# A helical minibinder against a phosphatase-like domain

Target sequence: MAILKLDEHLYISPQLTKADAEQIAQLGIKTVICNRPDREEESQPDFAQIKQWLEQAGVTGFHHQPVTARDIQKHDVETFRQLIGQAEYPVLAYCRTGTRCSLLWGFRRAAEGMPVDEIIRRAQAAGVNLENFRERLDNARV

Starting binder sequence: GPNPFAGFTSLRDLVSAAFDYFENNAPPSLYRRFVREYRRLAAATRGLSEAERIRRHARLFARLDRRLQRYLRRQQ

The predicted pose of the binder on its target:
């Protein structure tokens, strides 16, 4: 399944669809964060449509924090941390493949001192390959 | 150099590969250009056969890749 646990209280996923609503309800997800800009792909449901579908699955918190992987800045990481910190748990973050969500999480965990190999291993267990971002994750540990 | 967008038989697979490639490698301005040009081409080709759409999308993505390779060489 595409919705996989990345950290305590945090799940990640590729682009959500209407079909994901039952699993989201079963997992008891209370908060959804979208890290994908609207209108990237022609067939992409926009965030407003996702919100409409998932309100019916019991999700009560919705946040749109669009980013692109190569443009993630320190303030984006801090915003993501704050959204998770204020959220009703569990949290589900999604983008196109889960990569942007995982990077936002990974930059925070690197800054907290998590080894980069562990960050990459945890992301891979949740279905996301962060090897292309290893140098940036290393730099975040300063 | 080799065209990384040659040989696809599915438009969905070609587009997915292009998004994987540019999202992971392109500077922000080029990624925004890729998204804009992709959306324009997708709309403009909606009535064409899948084979023709594949050819046109592959041509666009190859052109954008040449821009990316020029950028990457300048970073060396």
């Amino acid at each position: 399944m595409a919705i996989l646990k990345l950290d305590e209280h945090l799940y990640i996923s590729p682009q959500l669809t209407k079909a994901d609503a039952e699993q989201i309800a079963q997992l008891g997800i209370k908060t959804v964060i979208c890290n994908r800009p609207d209108r990237e792909e022609e067939s992409q449901p926009d965030f407003a449509q996702i919100k409409q579908w998932l309100e019916q699955a019991g999700v009560t918190g919705f946040h749109h924090q669009p980013v692109t992987a190569r443009d993630i800045q320190k303030h984006d990481v801090e915003t993501f941390r704050q959204l998770i910190g204020q959220a009703e748990y569990p949290v589900l973050a999604y983008c196109r493949t889960g990569t942007r969500c995982s990077l936002l999480w990974g930059f925070r965990r690197a800054a907290e001192g998590m080894p980069v190999d562990e960050i990459i291993r945890r992301a891979q267990a949740a279905g996301v390959n962060l090897e292309n971002f290893r140098e940036r994750l290393d730099n975040a540990r300063v | 150099g080799p065209n990384p967008f040659a040989g696809f038989t599915s438009l969905r697979d070609l587009v997915s590969a292009a998004f994987d490639y540019f999202e992971n490698n392109a500077p922000p301005s080029l990624y925004r250009r890729f998204v804009r040009e992709y959306r324009r081409l997708a709309a403009a080709t909606r009535g064409l056969s899948e084979a023709e759409r594949i050819r046109r999308h592959a041509r666009l993505f190859a052109r954008l890749d040449r821009r990316l390779q020029r950028y990457l060489r300048r970073q060396q």

The target is a beta-lactamase hydrolase-like, phosphatase-like domain-containing protein from Pseudomonadota. The site is highly charged and made mostly of loops. An acidic run of Glu40, Glu41 and Glu42 follows Arg39, while Arg70, Arg96 and the helical Arg100 supply positive charge. Thr68, Asp71 and Asn132 add further polar surface.

The binder has 76 residues and three helices. None of the designs here has been made or assayed; all structures and binding effects are predictions. Each trial alters the parent sequence, meaning the best binder up to that point, and is compared with it.

## Contacts around the acidic loop

Trial 1 is Y31M/Y38G, on binder helix 2. Tyr31 hydrogen-bonds to target Glu40 and Arg100 and lies against Glu40 and Thr68, while Tyr38 rests on target Glu41. Under this variant, interaction with the target is predicted to be strongly disfavoured, and no reliable bound arrangement emerges. Methionine lacks the tyrosine hydroxyl, and glycine removes a side chain and tends to loosen a helix. Either could be responsible.

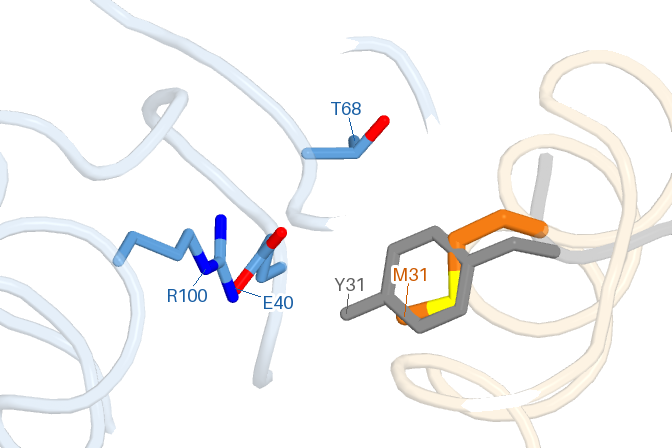
Y31M with target Glu40, Thr68 and Arg100, showing the old side chain in gray, the new one in orange and target residues in blue. Each close-up shows one of several predicted models, with close polar atoms joined by dashes; the discussion ignores those that don't recur across predictions.

Trial 2, F19M/N25L, alters helix 1. Binder Phe19 sits against target Glu40, Glu41 and Arg96, and Asn25 has no lasting contact. Our model suggests that the pair hinders recognition of the target. Met19 still reaches Glu41 and Arg96 but loses Glu40, and Leu25 only grazes target Arg70. A flexible chain may cover this patch less well than a flat ring, though Leu25 could share the blame.

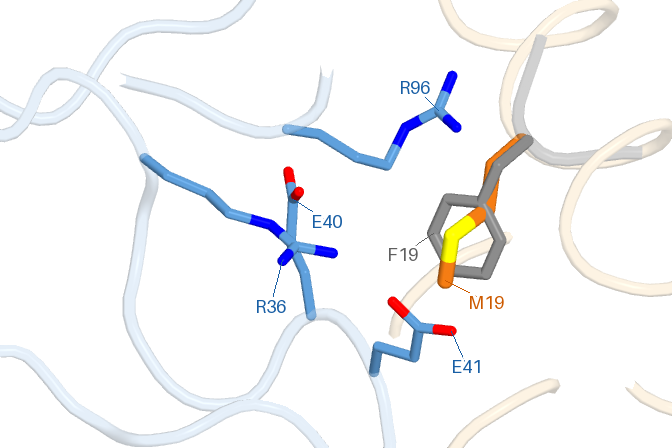
F19M with target Arg36, Glu40, Glu41 and Arg96.

Trial 3 is A43K/R46Q. Binder Ala43, on helix 2, makes no persistent contact, while Arg46 in the following loop forms a salt bridge with target Glu42. Assuming the binder acquires both substitutions, the complex is expected to be less stable. Its geometry is too uncertain to assign contacts. Neutral glutamine cannot keep the salt bridge, and the added lysine apparently does not compensate.

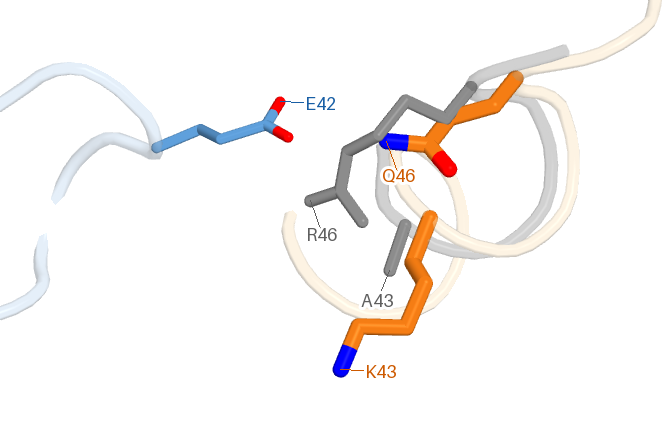
R46Q and A43K with target Glu42.

Trial 4, Y31E/R53Q, replaces the binder tyrosine that links target Glu40 and Arg100, along with a helix 3 arginine that pairs with target Glu42. Introduced together, they give a predicted affinity that is severely compromised, with no dependable binding mode. Glu31 would bring negative charge close to Glu40, and Gln53 would give up an ion pair. Both plausibly suit an acidic loop poorly.

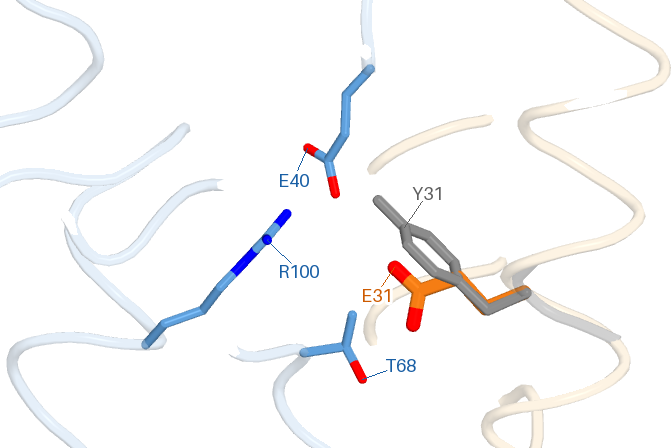
Y31E overlaid on the parent pose, with target Glu40, Thr68 and Arg100.

Trial 5 is F19K/R46D. Binder Phe19 covers target Glu40, Glu41 and Arg96, and Arg46 pairs with target Glu42. Under this variant, computed interaction with the target is heavily disfavoured, and the binder cannot be placed with confidence. Lys19 would trade a broad ring for a positive charge near Arg96, while Asp46 would turn attraction to Glu42 into repulsion. Their separate costs are unknown.

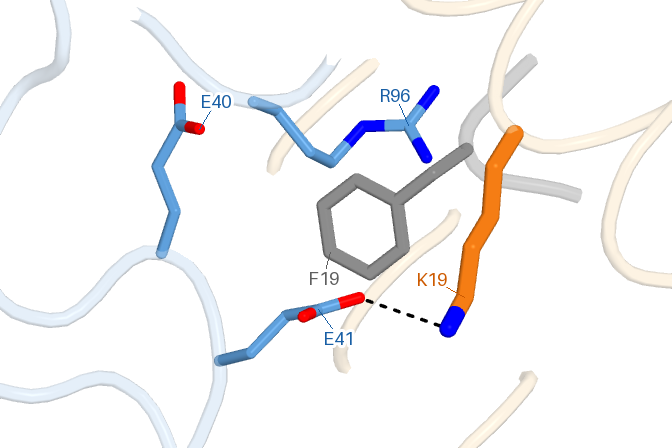
F19K with target Glu40, Glu41 and Arg96.

## Helix 1 and the target arginines

Trial 6 is E23Q/R39A. Binder Glu23 forms salt bridges with target Arg96 and Arg100. On helix 2, binder Arg39 lies against the target's own Arg39 and hydrogen-bonds to the backbone of target Glu41. Our model suggests that these substitutions greatly hinder recognition, leaving the docking unresolved. Glutamine keeps the shape of glutamate without its charge, and alanine is too short for arginine's contacts, so both parts of the interface may suffer.

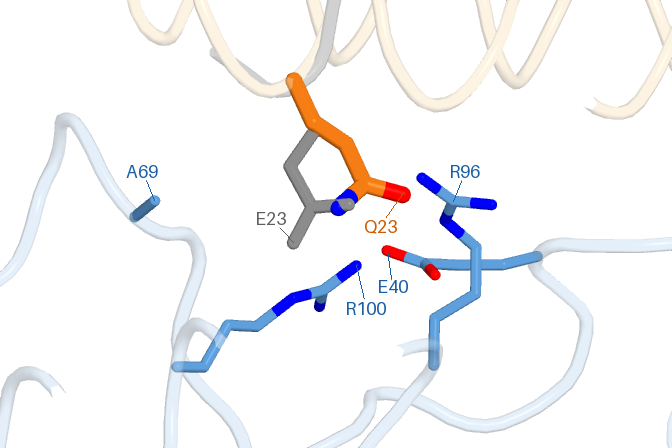
E23Q overlaid on the parent pose, with target Glu40, Ala69, Arg96 and Arg100.

Trial 7, E23I/R46K, changes the binder's partner for target Arg96 and Arg100 and its loop partner for target Glu42. With both in place, the modelled complex is much less stable and has no trustworthy geometry. Isoleucine offers the arginines no countercharge, which would fit the Gln23 result. Lysine stays positive but has less reach and fewer hydrogen-bond donors than arginine, so it cannot be assumed harmless.

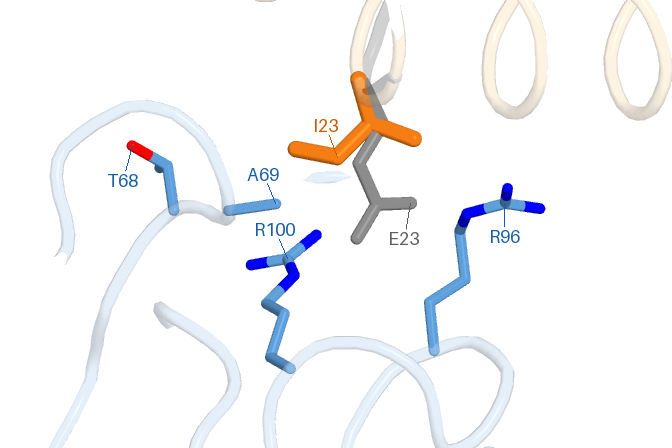
E23I overlaid on the parent pose, with target Thr68, Ala69, Arg96 and Arg100.

Trial 8 is F19Y/N24A. Binder Phe19 rests on target Glu40, Glu41 and Arg96, and Asn24 has a hydrogen bond to target Arg70 that involves the backbone. Introduced into the binder, the pair sharply lowers predicted affinity, and no convincing pose remains. The added hydroxyl may crowd a close fit, or the asparagine side chain may help position the end of helix 1. The parent's contacts do not settle which.

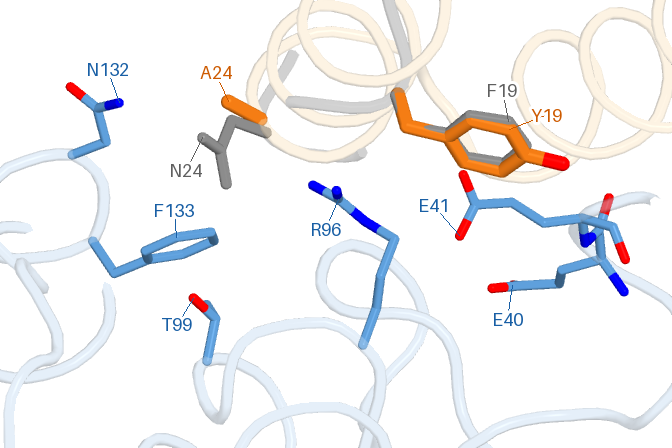
F19Y and N24A overlaid on the parent pose, with target Glu40, Glu41, Arg96, Thr99, Asn132 and Phe133.

Trial 9, N24E/R39E, places acids at binder Asn24, which bonds to target Arg70, and binder Arg39, which meets target Arg39 and the Glu41 backbone. Under this variant, binding is expected to be strongly disfavoured, and the new contacts cannot be read reliably. Glu39 would face an already acidic loop. Any separate effect of Glu24 is hidden by the pairing.

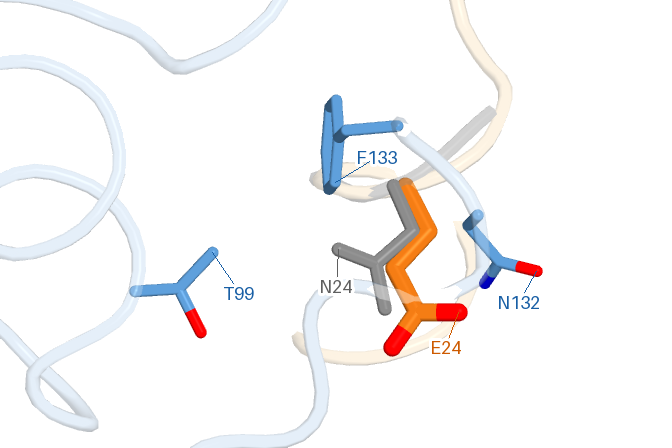
N24E overlaid on the parent pose, with target Thr99, Asn132 and Phe133.

## Helix 2 and a peripheral aspartate

Trial 10 is Y31R alone, replacing the binder ring that packs against target Glu40 and Thr68 and hydrogen-bonds to Glu40 and Arg100. Our model suggests that it severely hinders recognition, with no well-defined complex. Arginine might pair with Glu40, but it would also approach Arg100. Taken with the methionine and glutamate variants, this suggests that a neutral ring with a hydroxyl suits a position between opposite charges.

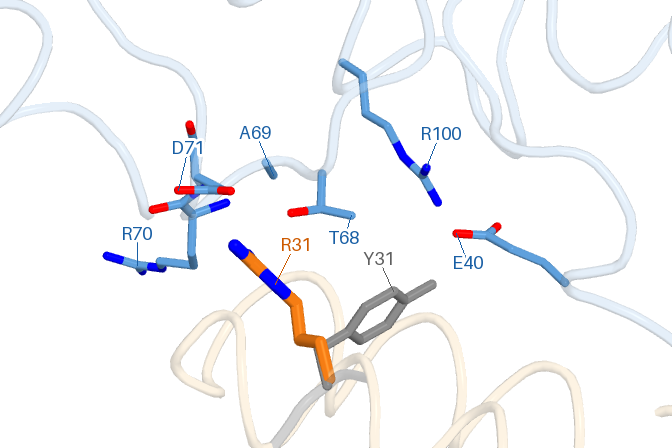
Y31R overlaid on the parent pose, with target Glu40, Thr68, Ala69, Arg70, Asp71 and Arg100.

Trial 11, D13A, changes a binder helix 1 aspartate that has no regular contact with the target. Assuming the binder acquires it, the complex is predicted to be less stable. Ala13 makes no lasting contact either, so the interface does not explain the loss. An effect on the binder's own fold or charge is possible.

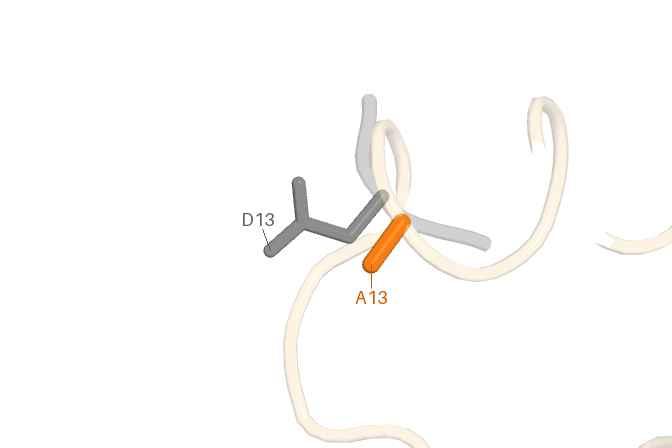
D13A, with no target residue near enough to draw.

Trial 12 tests R39E by itself, at the binder arginine that touches target Arg39 and bonds to the Glu41 backbone. Introduced alone, it gives a computed affinity that is badly compromised, and the binder finds no assured placement. This substitution could therefore account for trial 9 without Glu24. Although glutamate might attract target Arg39, the position probably needs a long hydrogen-bond donor, which neither glutamate nor alanine provides.

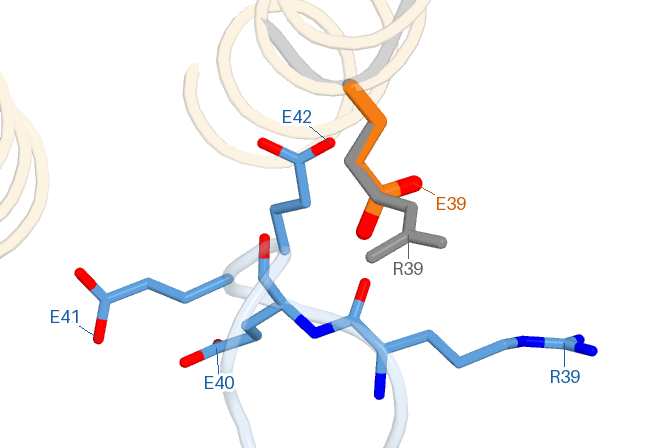
R39E overlaid on the parent pose, with target Arg39, Glu40, Glu41 and Glu42.

Trial 13 is Y38I/R39I. Binder Tyr38 leans on target Glu41, and its neighbour Arg39 contacts that residue's backbone and target Arg39. Under this variant, predicted interaction is far less favourable, and the bound geometry is uncertain. Short, branched, nonpolar side chains seem a poor match for this polar loop. That fits the other position 39 variants, but the role of Ile38 is not isolated.

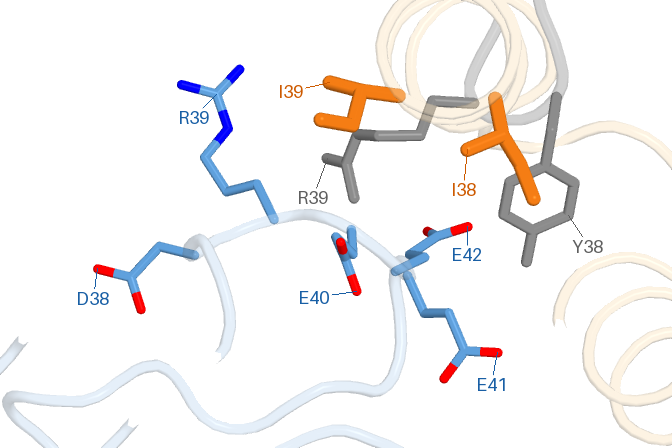
R39I and Y38I with target Asp38, Arg39, Glu40, Glu41 and Glu42.

## The rim and outer surface

Trial 14 is S16Q/D65G. Binder Ser16, on helix 1, only brushes target Arg96, and Asp65 on helix 3 has no sustained contact. Our model suggests that the pair greatly enhances recognition, and it becomes the parent sequence. Gln16 hydrogen-bonds to target Glu41 and Arg96, while Gly65 stays out of contact. Glutamine is longer than serine, and its amide can both donate to an acid and accept from an arginine. That is a plausible explanation, but neither substitution is tried alone.

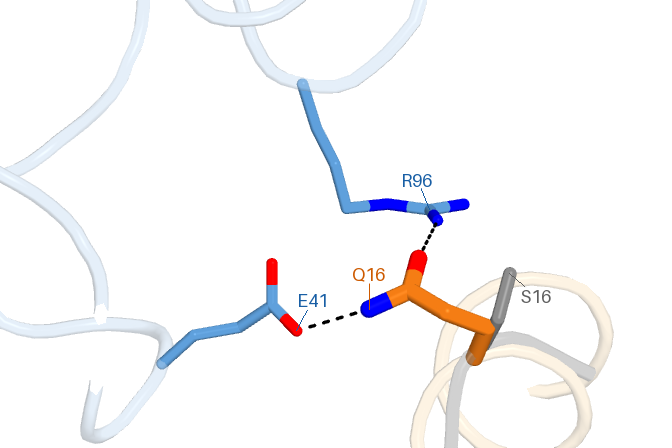
S16Q with target Glu41 and Arg96.

Trial 15 adds E37L, at a binder helix 2 position with no consistent target contact. Assuming the binder acquires it, the complex is expected to be more stable, and the substitution joins the parent sequence. Leu37 makes no steady contact itself, but binder Phe19 gains a backbone hydrogen bond with target Arg96. The effect seems indirect: leucine may steady the helix, or removing an acid may ease the approach to the acidic loop.

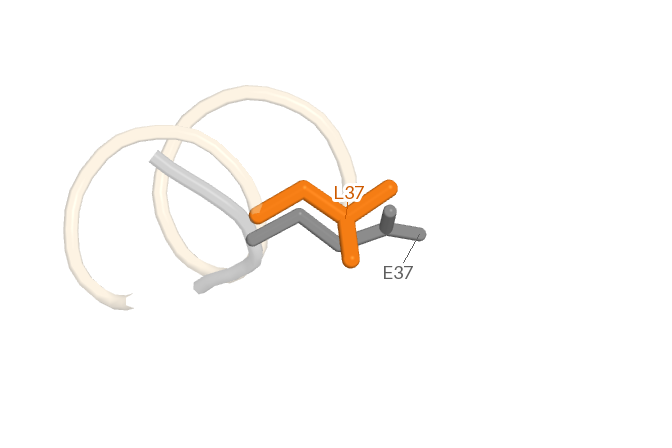
E37L, with no target residue close enough to show.

Trial 16 is G1N/A26G. Binder Gly1 has no stable contact, and Ala26, in the loop after helix 1, just skims target Arg70. Introduced into the parent sequence, the pair reduces predicted affinity and is not kept. Asn1 stays out of contact and Gly26 still skims Arg70, but binder Phe19 loses its backbone hydrogen bond with target Arg96. A more flexible loop might shift helix 1, though Asn1 may also contribute.

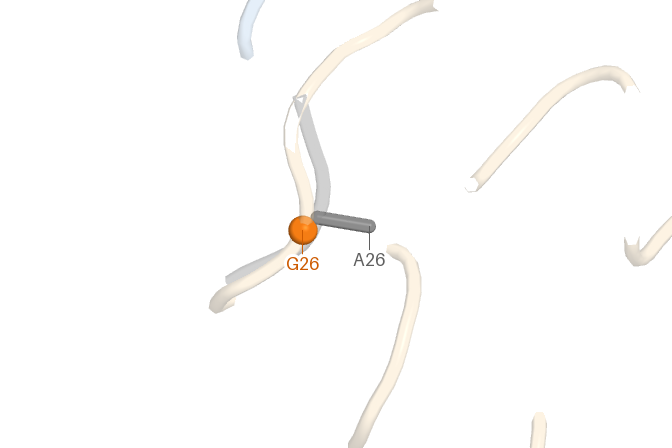
A26G, with no target residue within drawing range.

## The whole interface

The best design carries S16Q/E37L/D65G. It is predicted to bind much better than the starting binder, with a confidently modelled interface.

Final binder sequence: GPNPFAGFTSLRDLVQAAFDYFENNAPPSLYRRFVRLYRRLAAATRGLSEAERIRRHARLFARLGRRLQRYLRRQQ

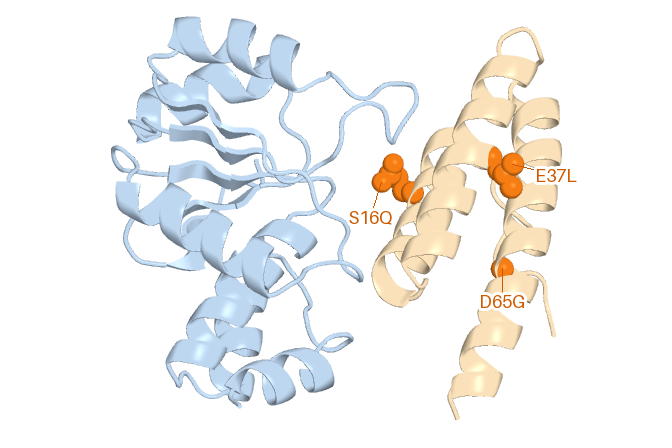
The final complex, with the target in pale blue, the binder in pale orange and the side chains that differ from the start as orange spheres.

The predictions favour a binder that meets both the acidic and basic parts of this site. On helix 1, they favour acids at positions 20 and 23, with Asp20 (never varied) facing target Arg96 and Glu23 facing Arg96 and Arg100. Phe19 lays a ring across target Glu40, Glu41 and Arg96, and a long neutral amide at position 16 links Glu41 with Arg96. At the edge, binder Asn24 and Asn25 hydrogen-bond to target Asn132, Asn24 also bonds to Arg70, and Pro28 rests on Arg70 and Asp71.

On helix 2, the best-supported preferences are tyrosine at position 31, between target Glu40 and Arg100, and arginine at position 39, which bonds to the target backbone despite the like charge of target Arg39 nearby. Binder Tyr38 covers target Glu41, and Arg46 and Arg53 pair with target Glu42, although these are only varied in combination.

The predictions argue against a charge at position 31 or an acid at 39 and, less directly, against neutralizing the salt bridges or replacing the aromatic rings. Positions away from the target also deserve care, since the results favour keeping Asp13 and placing leucine at 37.